The target was the delta subunit of ATP synthase from Prevotellaceae, or possibly one domain of it.

Target sequence: MNLGVISVRYARALLKEAVIEHQEDVLYAEMQTLLHSYFTVHELKIAVDSPMLSNEEKQNLLELACGGKVCSLTQKFIALILKKNRGELLQFMAASYVSIYRELKHITLSQLTTASPVDLETEQKVKQLIESYTHGEVEFSSKIDTDLIGGFILEYDSYRMDASVQTKLRKVLSALNG

Starting minibinder, 66 residues: QRMSRAAAEAFLDAIELLLEIVYEARKAGDDSNDELYARLQDLESYALEYLLRAMEEEEEEEEEEQ

Predicted complex (target, then binder):
Amino acid sequence: MNLGVISVRYARALLKEAVIEHQEDVLYAEMQTLLHSYFTVHELKIAVDSPMLSNEEKQNLLELACGGKVCSLTQKFIALILKKNRGELLQFMAASYVSIYRELKHITLSQLTTASPVDLETEQKVKQLIESYTHGEVEFSSKIDTDLIGGFILEYDSYRMDASVQTKLRKVLSALNG
Amino acid sequence: QRMSRAAAEAFLDAIELLLEIVYEARKAGDDSNDELYARLQDLESYALEYLLRAMEEEEEEEEEEQ
Repeated sequence: MNLGVISVRYARALLKEAVIEHQEDVLYAEMQTLLHSYFTVHELKIAVDSPMLSNEEKQNLLELACGGKVCSLTQKFIALILKKNRGELLQFMAASYVSIYRELKHITLSQLTTASPVDLETEQKVKQLIESYTHGEVEFSSKIDTDLIGGFILEYDSYRMDASVQTKLRKVLSALNG
Repeated sequence: QRMSRAAAEAFLDAIELLLEIVYEARKAGDDSNDELYARLQDLESYALEYLLRAMEEEEEEEEEEQ
């Protein structure tokens, strides 16, 4: 069985039930927190996959990784997955839930990459501009990559605008060699 | 009549076993069961949703019988 296929099917069922119970937004935040925990605390995956921990211990750990006090649907879902011995898939189920939720709610992901930090006001203006073009909610992130030298890269949906000094230099160098 | 939690879990396990069988046939080029595959996925979804709700209902029913 393809493990990604199972994870998507479970995430779809979870979202469907969450919408019925009006918990889909809360569950979205809790699944995002869980994903962040997996990314920043490598020991989480080791512990969840360990045969040395009971399902009760794994439950408590996973609820903490979701933010501590989680909604009842999150508690029940984790319990179900642990009972089926599918704890290793929880990371991928959370990722699938987040992705499917964004599709349902028409949320556009956007990322601004700059050579140096930008202030919050500039980030908000860029977010608002993207919202005006996409006509939906935007989840905005920024990152710093000094290799850009200057300028920026803005990505949202299938669009990518690369106005970095790095790319300008690369194009000039490519033209000189070709 | 409501299905017990244990019976619903067994039903889910059976559906997923059938999904594995049909998936392997499809992977081998046999697409004659595509409608069955879709229906089994629908049943899996219903079983999962039921278990997410039924766990509370079964616990309440057991307490009332005590």

The site was largely helical. On the target, one stretch presented R9, Y10, A13, L14, K16 and E17, and another L73, K76, F77, L80, K83 and K84, with R86 just beyond, so that nonpolar side chains lay among mostly positive charges. The binder met this surface with two helices.

All structures and outcomes here were computed rather than measured, with each effect resting on a model's assessment of the predicted interface. At every step, changes were made to the best design so far, called the reference, and the variant was compared with it.

## Step 1: D13Q and L52I

In the binder's first helix, D13 formed a salt bridge with target K84. In its second, L52 packed against target L14, E17, L73, K76 and F77, with a backbone hydrogen bond to K76. Introduced together, D13Q and L52I were a predicted setback for binding, and were dropped.

The variant could not be placed reliably on the target. Glutamine lacks the charge for a salt bridge, and isoleucine branches closer to the backbone than leucine, so either lost attraction or altered fit could have been responsible.

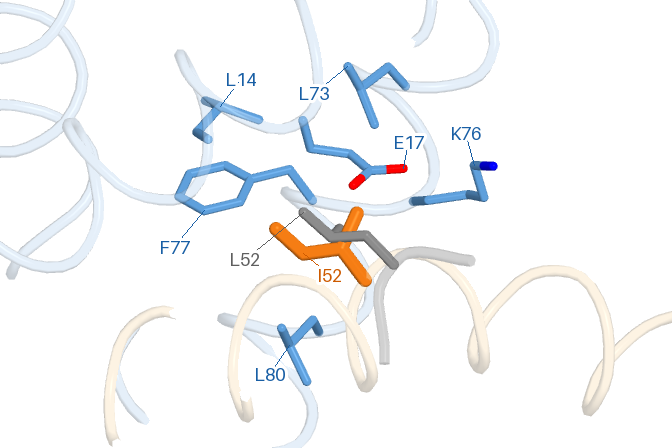
L52I near target L14, L73 and F77, with the old side chain gray, the new one orange and target residues blue. Each close-up shows one of several predicted models, with close polar atoms joined by dashes; the text counts only contacts that most of the models share.

## Step 2: Y37R and S45K

Both positions lay in the binder's second helix, where Y37 grazed target V5 and R9, and S45 grazed A13. Under Y37R and S45K, predicted binding was severely impaired, and the reference stood.

No dependable pose emerged. Although the old contacts were slight, both changes added positive charge near target R9 and K16, making repulsion a plausible cause.

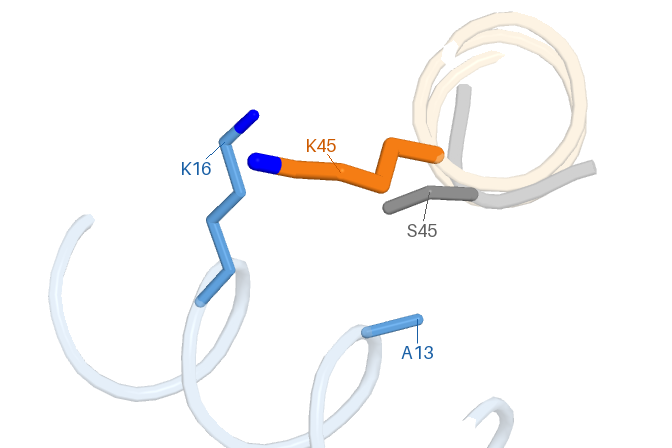
S45K overlaid on the reference pose, beside target A13 and K16.

## Step 3: R5L and E49D

Binder R5, in the first helix, lay near the like charge of target K83. E49, in the second, packed against target K16 and formed a salt bridge with it, but was also near the negative E17. For R5L with E49D, the predicted outcome was essentially no change in affinity, and neither was kept.

L5 made no lasting contact, while D49 retained the packing and salt bridge with K16. Both like-charge pairings disappeared, but binder L52 lost its packing on target L73, K76 and F77, gaining only A13. Electrostatic relief may have been offset by poorer packing.

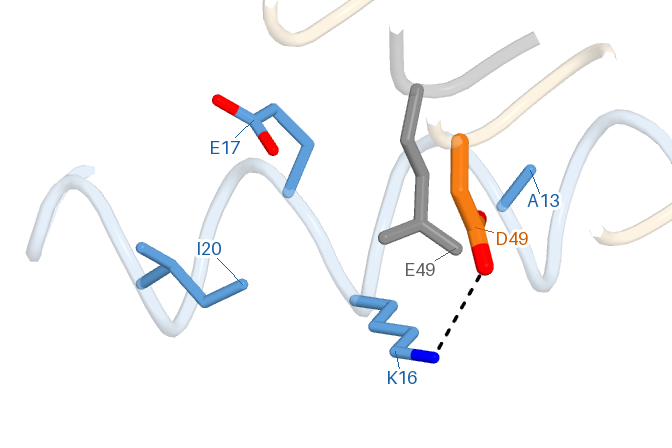
E49D with target A13, K16, E17 and I20.

## Step 4: E49R and L52R

These changes replaced the binder's partner for target K16 and the leucine resting against target L14, L73 and F77. Compared with the reference, the variant was predicted to bind far worse, and it was discarded.

Its position on the target was uncertain. R49 would have faced a lysine with a like charge, while R52 would have brought a charged group into a largely nonpolar patch. Either could have been costly.

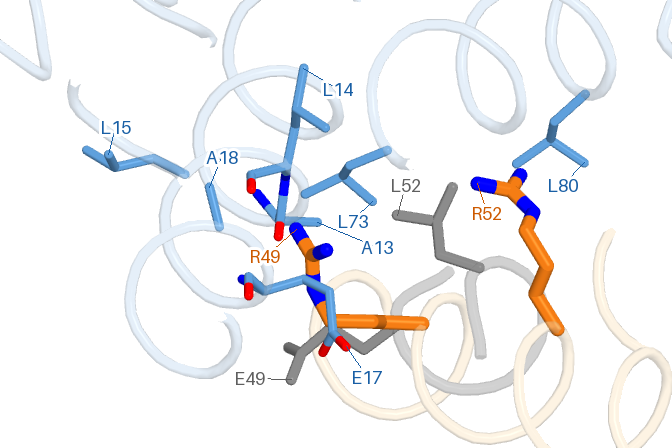
L52R and E49R overlaid on the reference pose, near target L14, E17, L73 and L80.

## Step 5: E49K and L52H

The same two binder residues, one paired with target K16 and the other packed among nonpolar side chains, became lysine and histidine. The expected strength of binding shrank sharply, leaving the reference in place.

Again the model found no convincing arrangement. Lysine repeated the charge reversal, and histidine offered a rigid, polar ring in place of leucine. Because both positions changed each time, their separate costs remained unknown.

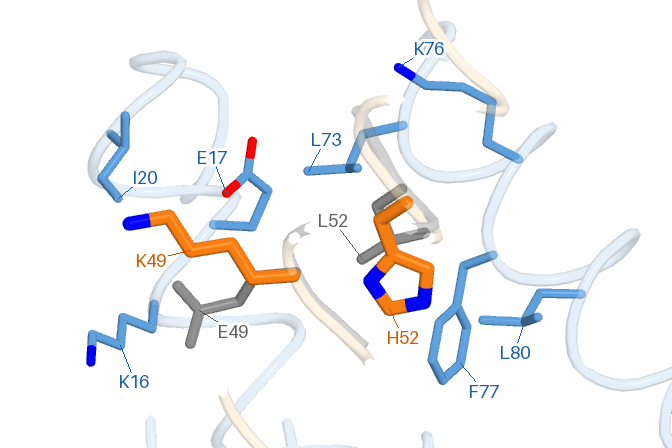
L52H and E49K overlaid on the reference pose, near target K16, E17, L73 and F77.

## Step 6: E44K and L52M

Binder E44, in the second helix, packed against target R9 and formed a salt bridge with it, while L52 occupied the patch around target L14 and F77. Together, E44K and L52M were a major setback for predicted binding and were not retained.

There was no trustworthy pose to inspect. Methionine preserved nonpolar character, so the charge reversal opposite R9 was the more obvious suspect, although a strict need for leucine's shape could not be excluded.

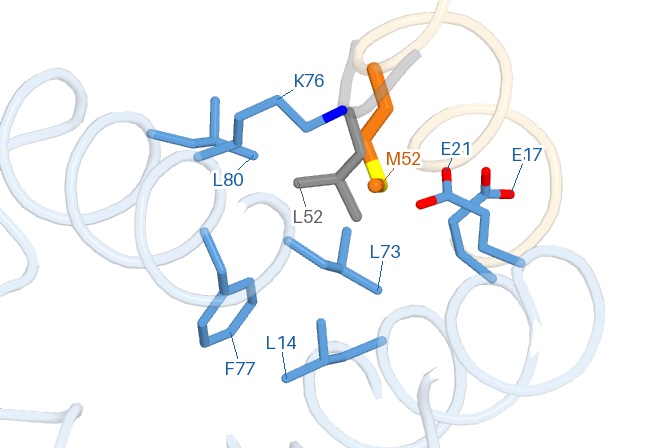
L52M overlaid on the reference pose, among target L14, L73, F77 and L80.

## Step 7: E16D and L48D

From the first helix, binder E16 packed on and hydrogen-bonded to target Y10, and formed salt bridges with K84 and R86. From the second, L48 packed on target Y10 and A13. With aspartate at both positions, modelled binding was greatly impaired, and the pair was rejected.

The complex could not be modelled with confidence. The shorter D16 may have failed to reach its partners, while D48 would have put a charge where leucine had covered nonpolar surface. Even on a positive site, extra negative charge was evidently no guarantee.

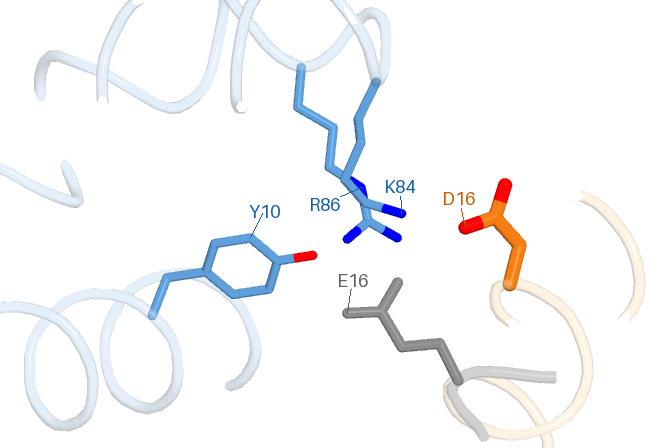
E16D overlaid on the reference pose, with target Y10, K84 and R86.

## Step 8: S45L and E49M

Binder S45 only brushed target A13, and E49, one helical turn along, lay between the opposite charges of target K16 and E17. The predicted outcome of S45L with E49M was a gain of affinity, and this variant became the reference.

L45 packed on A13 and K16, and M49 on A13, K16 and E17. Covering the small alanine and the hydrocarbon portions of its charged neighbours probably outweighed the lost salt bridge. The gain belonged to the pair, since neither change was tried alone.

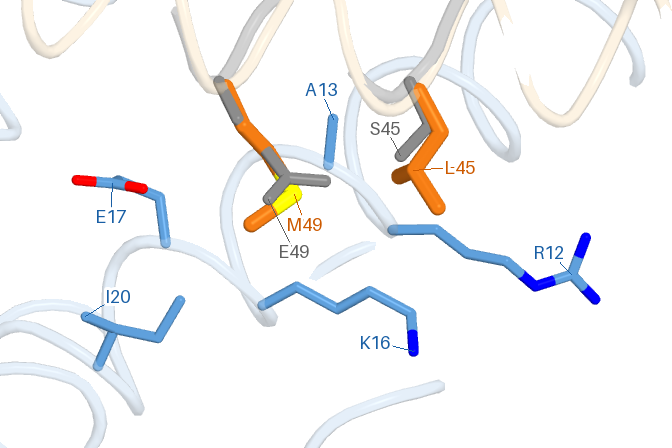
E49M and S45L with target R12, A13, K16, E17 and I20.

## Step 9: E44Y and E60D

Binder E44 still held its salt bridge with target R9, whereas E60, in the terminal loop, had no regular partner. The variant carrying E44Y and E60D was judged worse in predicted binding and was set aside.

Y44 packed on target R9 and Y10, and D60 remained out of contact. Binder L19 and Y37 also gained contacts with R9. However, the salt bridge was gone, binder E16 lost its hold on Y10, and binder L12 no longer packed on target K84. The ring seemed to have disturbed interactions worth more than those it added.

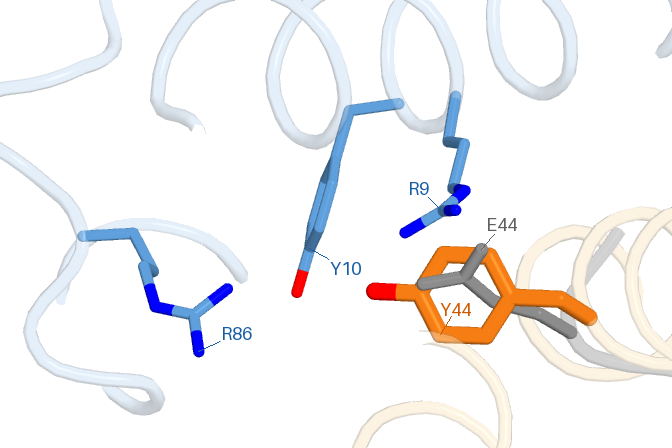
E44Y beside target R9, Y10 and R86.

## Step 10: L45F and E56D

Binder L45 packed on target A13 and K16. E56, in the loop after the second helix, packed on target K76 and formed a salt bridge with it, while lying near the like charge of E21. With L45F and E56D, predicted binding weakened, so the reference was unchanged.

F45 touched the same residues as leucine, but D56 scarcely reached K76. Binder M49 lost its packing on target E17, although L52 gained packing on L14. The shortened acid, the bulkier ring or both may have loosened the fit.

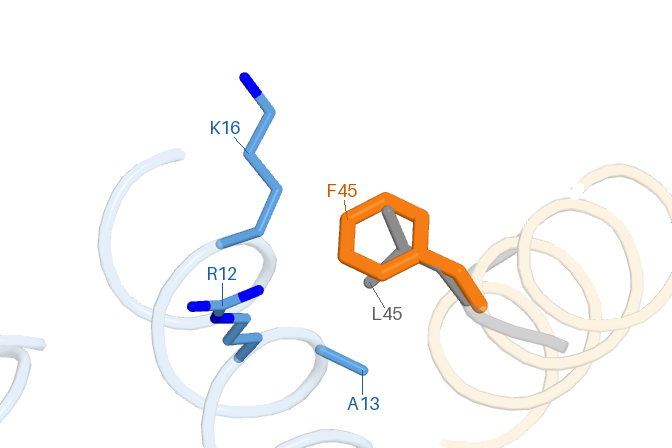
L45F with target R12, A13 and K16.

## Step 11: Q41E and A54I

In the binder's second helix, Q41 packed on target R9, while A54 had no persistent contact. Introduced together, Q41E and A54I were a predicted improvement for binding, and both were carried forward.

E41 still packed on R9, and I54 made no steady contact. Binder Y37 gained a hydrogen bond to R9, L48 gained packing on target L80, and Y23 shifted from target N2 to M1. Binder L52 and E56 lost packing on target E17 and K76, respectively. A negative charge near R9 may have helped, though no new salt bridge appeared, and an indirect effect of I54 was also possible.

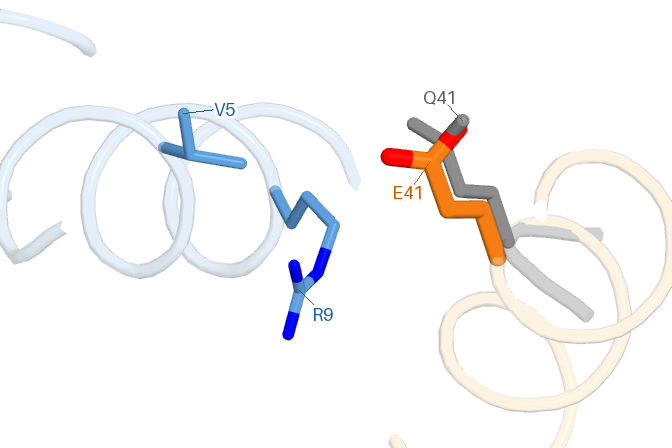
Q41E near target V5 and R9.

## Step 12: R5Y and M55G

Binder R5 remained near the positive target K83, and M55, just beyond the second helix, packed on target K76 and L80. Under R5Y and M55G, computed binding improved, giving a new reference.

Y5 lightly touched L80 and K83, and G55 only skimmed K76. Binder Y23 moved from target M1 to pack on and hydrogen-bond with N2. Binder L52 exchanged packing on target K76 for L14, and L48 lost L80. These contacts did not clearly explain the gain. Glycine may have let the helix end settle differently; charge relief was a doubtful explanation by itself, since removing R5 in step 3 had brought no net benefit.

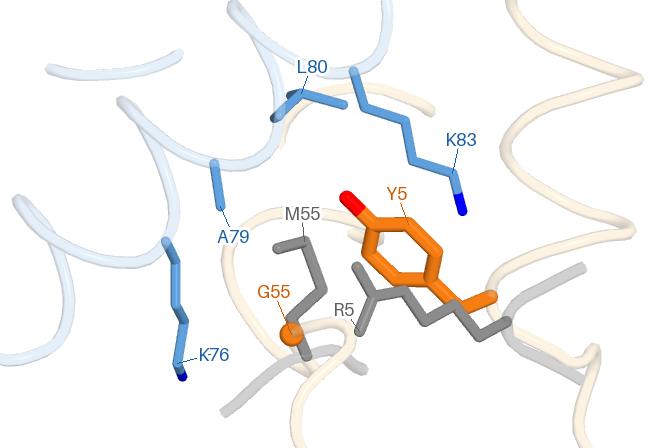
M55G and R5Y with target K76, A79, L80 and K83.

## Step 13: M49N and R53I

Binder M49 packed on target A13, K16 and E17. One turn along, R53 packed on E17, formed a salt bridge with it and made a backbone hydrogen bond to target K76. For M49N with R53I, the prediction was a large loss of affinity, and both were discarded.

N49 hydrogen-bonded to the backbone of A13 but lost methionine's packing. I53 kept the E17 packing and backbone bond, without the salt bridge. Binder L52 traded target L80 for K76, and Y23 gained V5. Losing nonpolar cover and a charge pair together probably cost more than the new contacts returned.

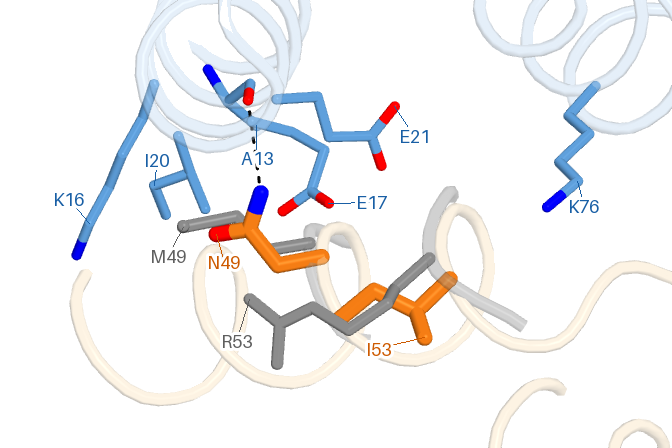
M49N and R53I near target A13, K16, E17 and K76.

## Step 14: S32T and N33F

Binder S32 and N33 lay in the loop between the helices, neither in steady contact with the target. Binding of the S32T and N33F variant was predicted to be roughly equivalent, and the reference was retained.

Neither new side chain engaged the target. Binder Y23 lost its hydrogen bond and packing with target N2, suggesting that this peripheral contact contributed little.

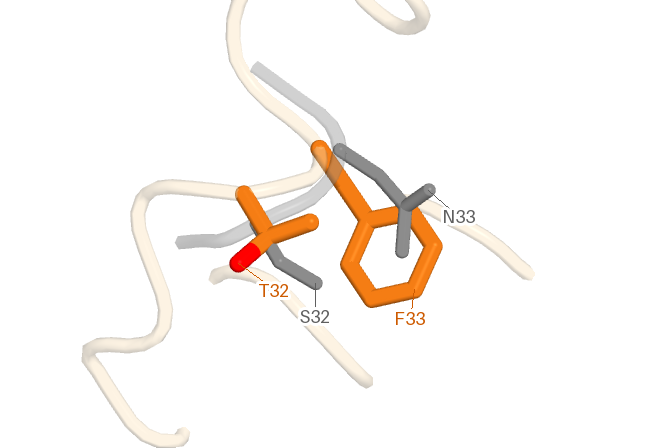
S32T and N33F, with no target residue close enough to be drawn.

## Step 15: A7D and E60K

Neither binder A7, in the first helix, nor E60, in the terminal loop, had a consistent target partner. With A7D and E60K, the expected strength of binding persisted at about the same level, and the changes were not adopted.

Both positions stayed out of contact, although binder E56 lost packing on target K83. These charge changes were probably tolerated because they lay away from the interface.

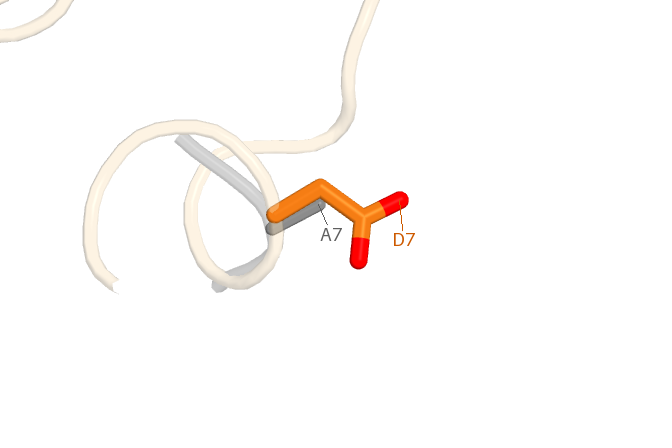
A7D, with no target residue near enough to be shown.

## The resulting design

The best design was that of step 12, carrying R5Y, Q41E, S45L, E49M, A54I and M55G. It was predicted to bind far better than the start, with a confidently modelled interface.

Final sequence: QRMSYAAAEAFLDAIELLLEIVYEARKAGDDSNDELYARLEDLELYALMYLLRIGEEEEEEEEEEQ

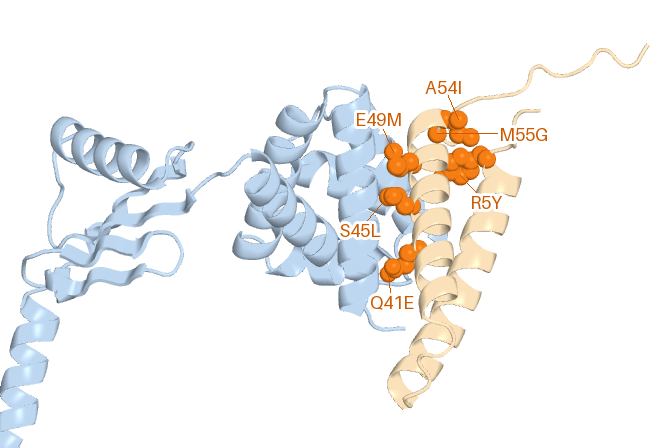
The final complex, with the target pale blue, the binder pale orange and side chains differing from the start as orange spheres.

The predictions favored a nonpolar face on the binder's second helix: L45 and M49 over target A13 and K16, L48 against Y10 and A13, L51 against L80, and L52 among L14, L73, F77 and L80. Every variant replacing L52 fared worse, though each also carried another change.

Around that face, they favored matched charges with sufficient reach. Binder E44 paired with target R9, with E41 alongside. Binder E9 and E56 paired with K83, D13 with K84, and E16 with K84 and R86 while also bonding to Y10. Binder R53 supplied a positive partner for target E17.

As far as paired changes could show, the predictions argued against positive side chains at binder positions 37, 44, 45 and 49, polar groups at 48 and 52, aromatic rings at 44 and 45, shorter acids at 16 and 56, and giving up M49 and R53 together.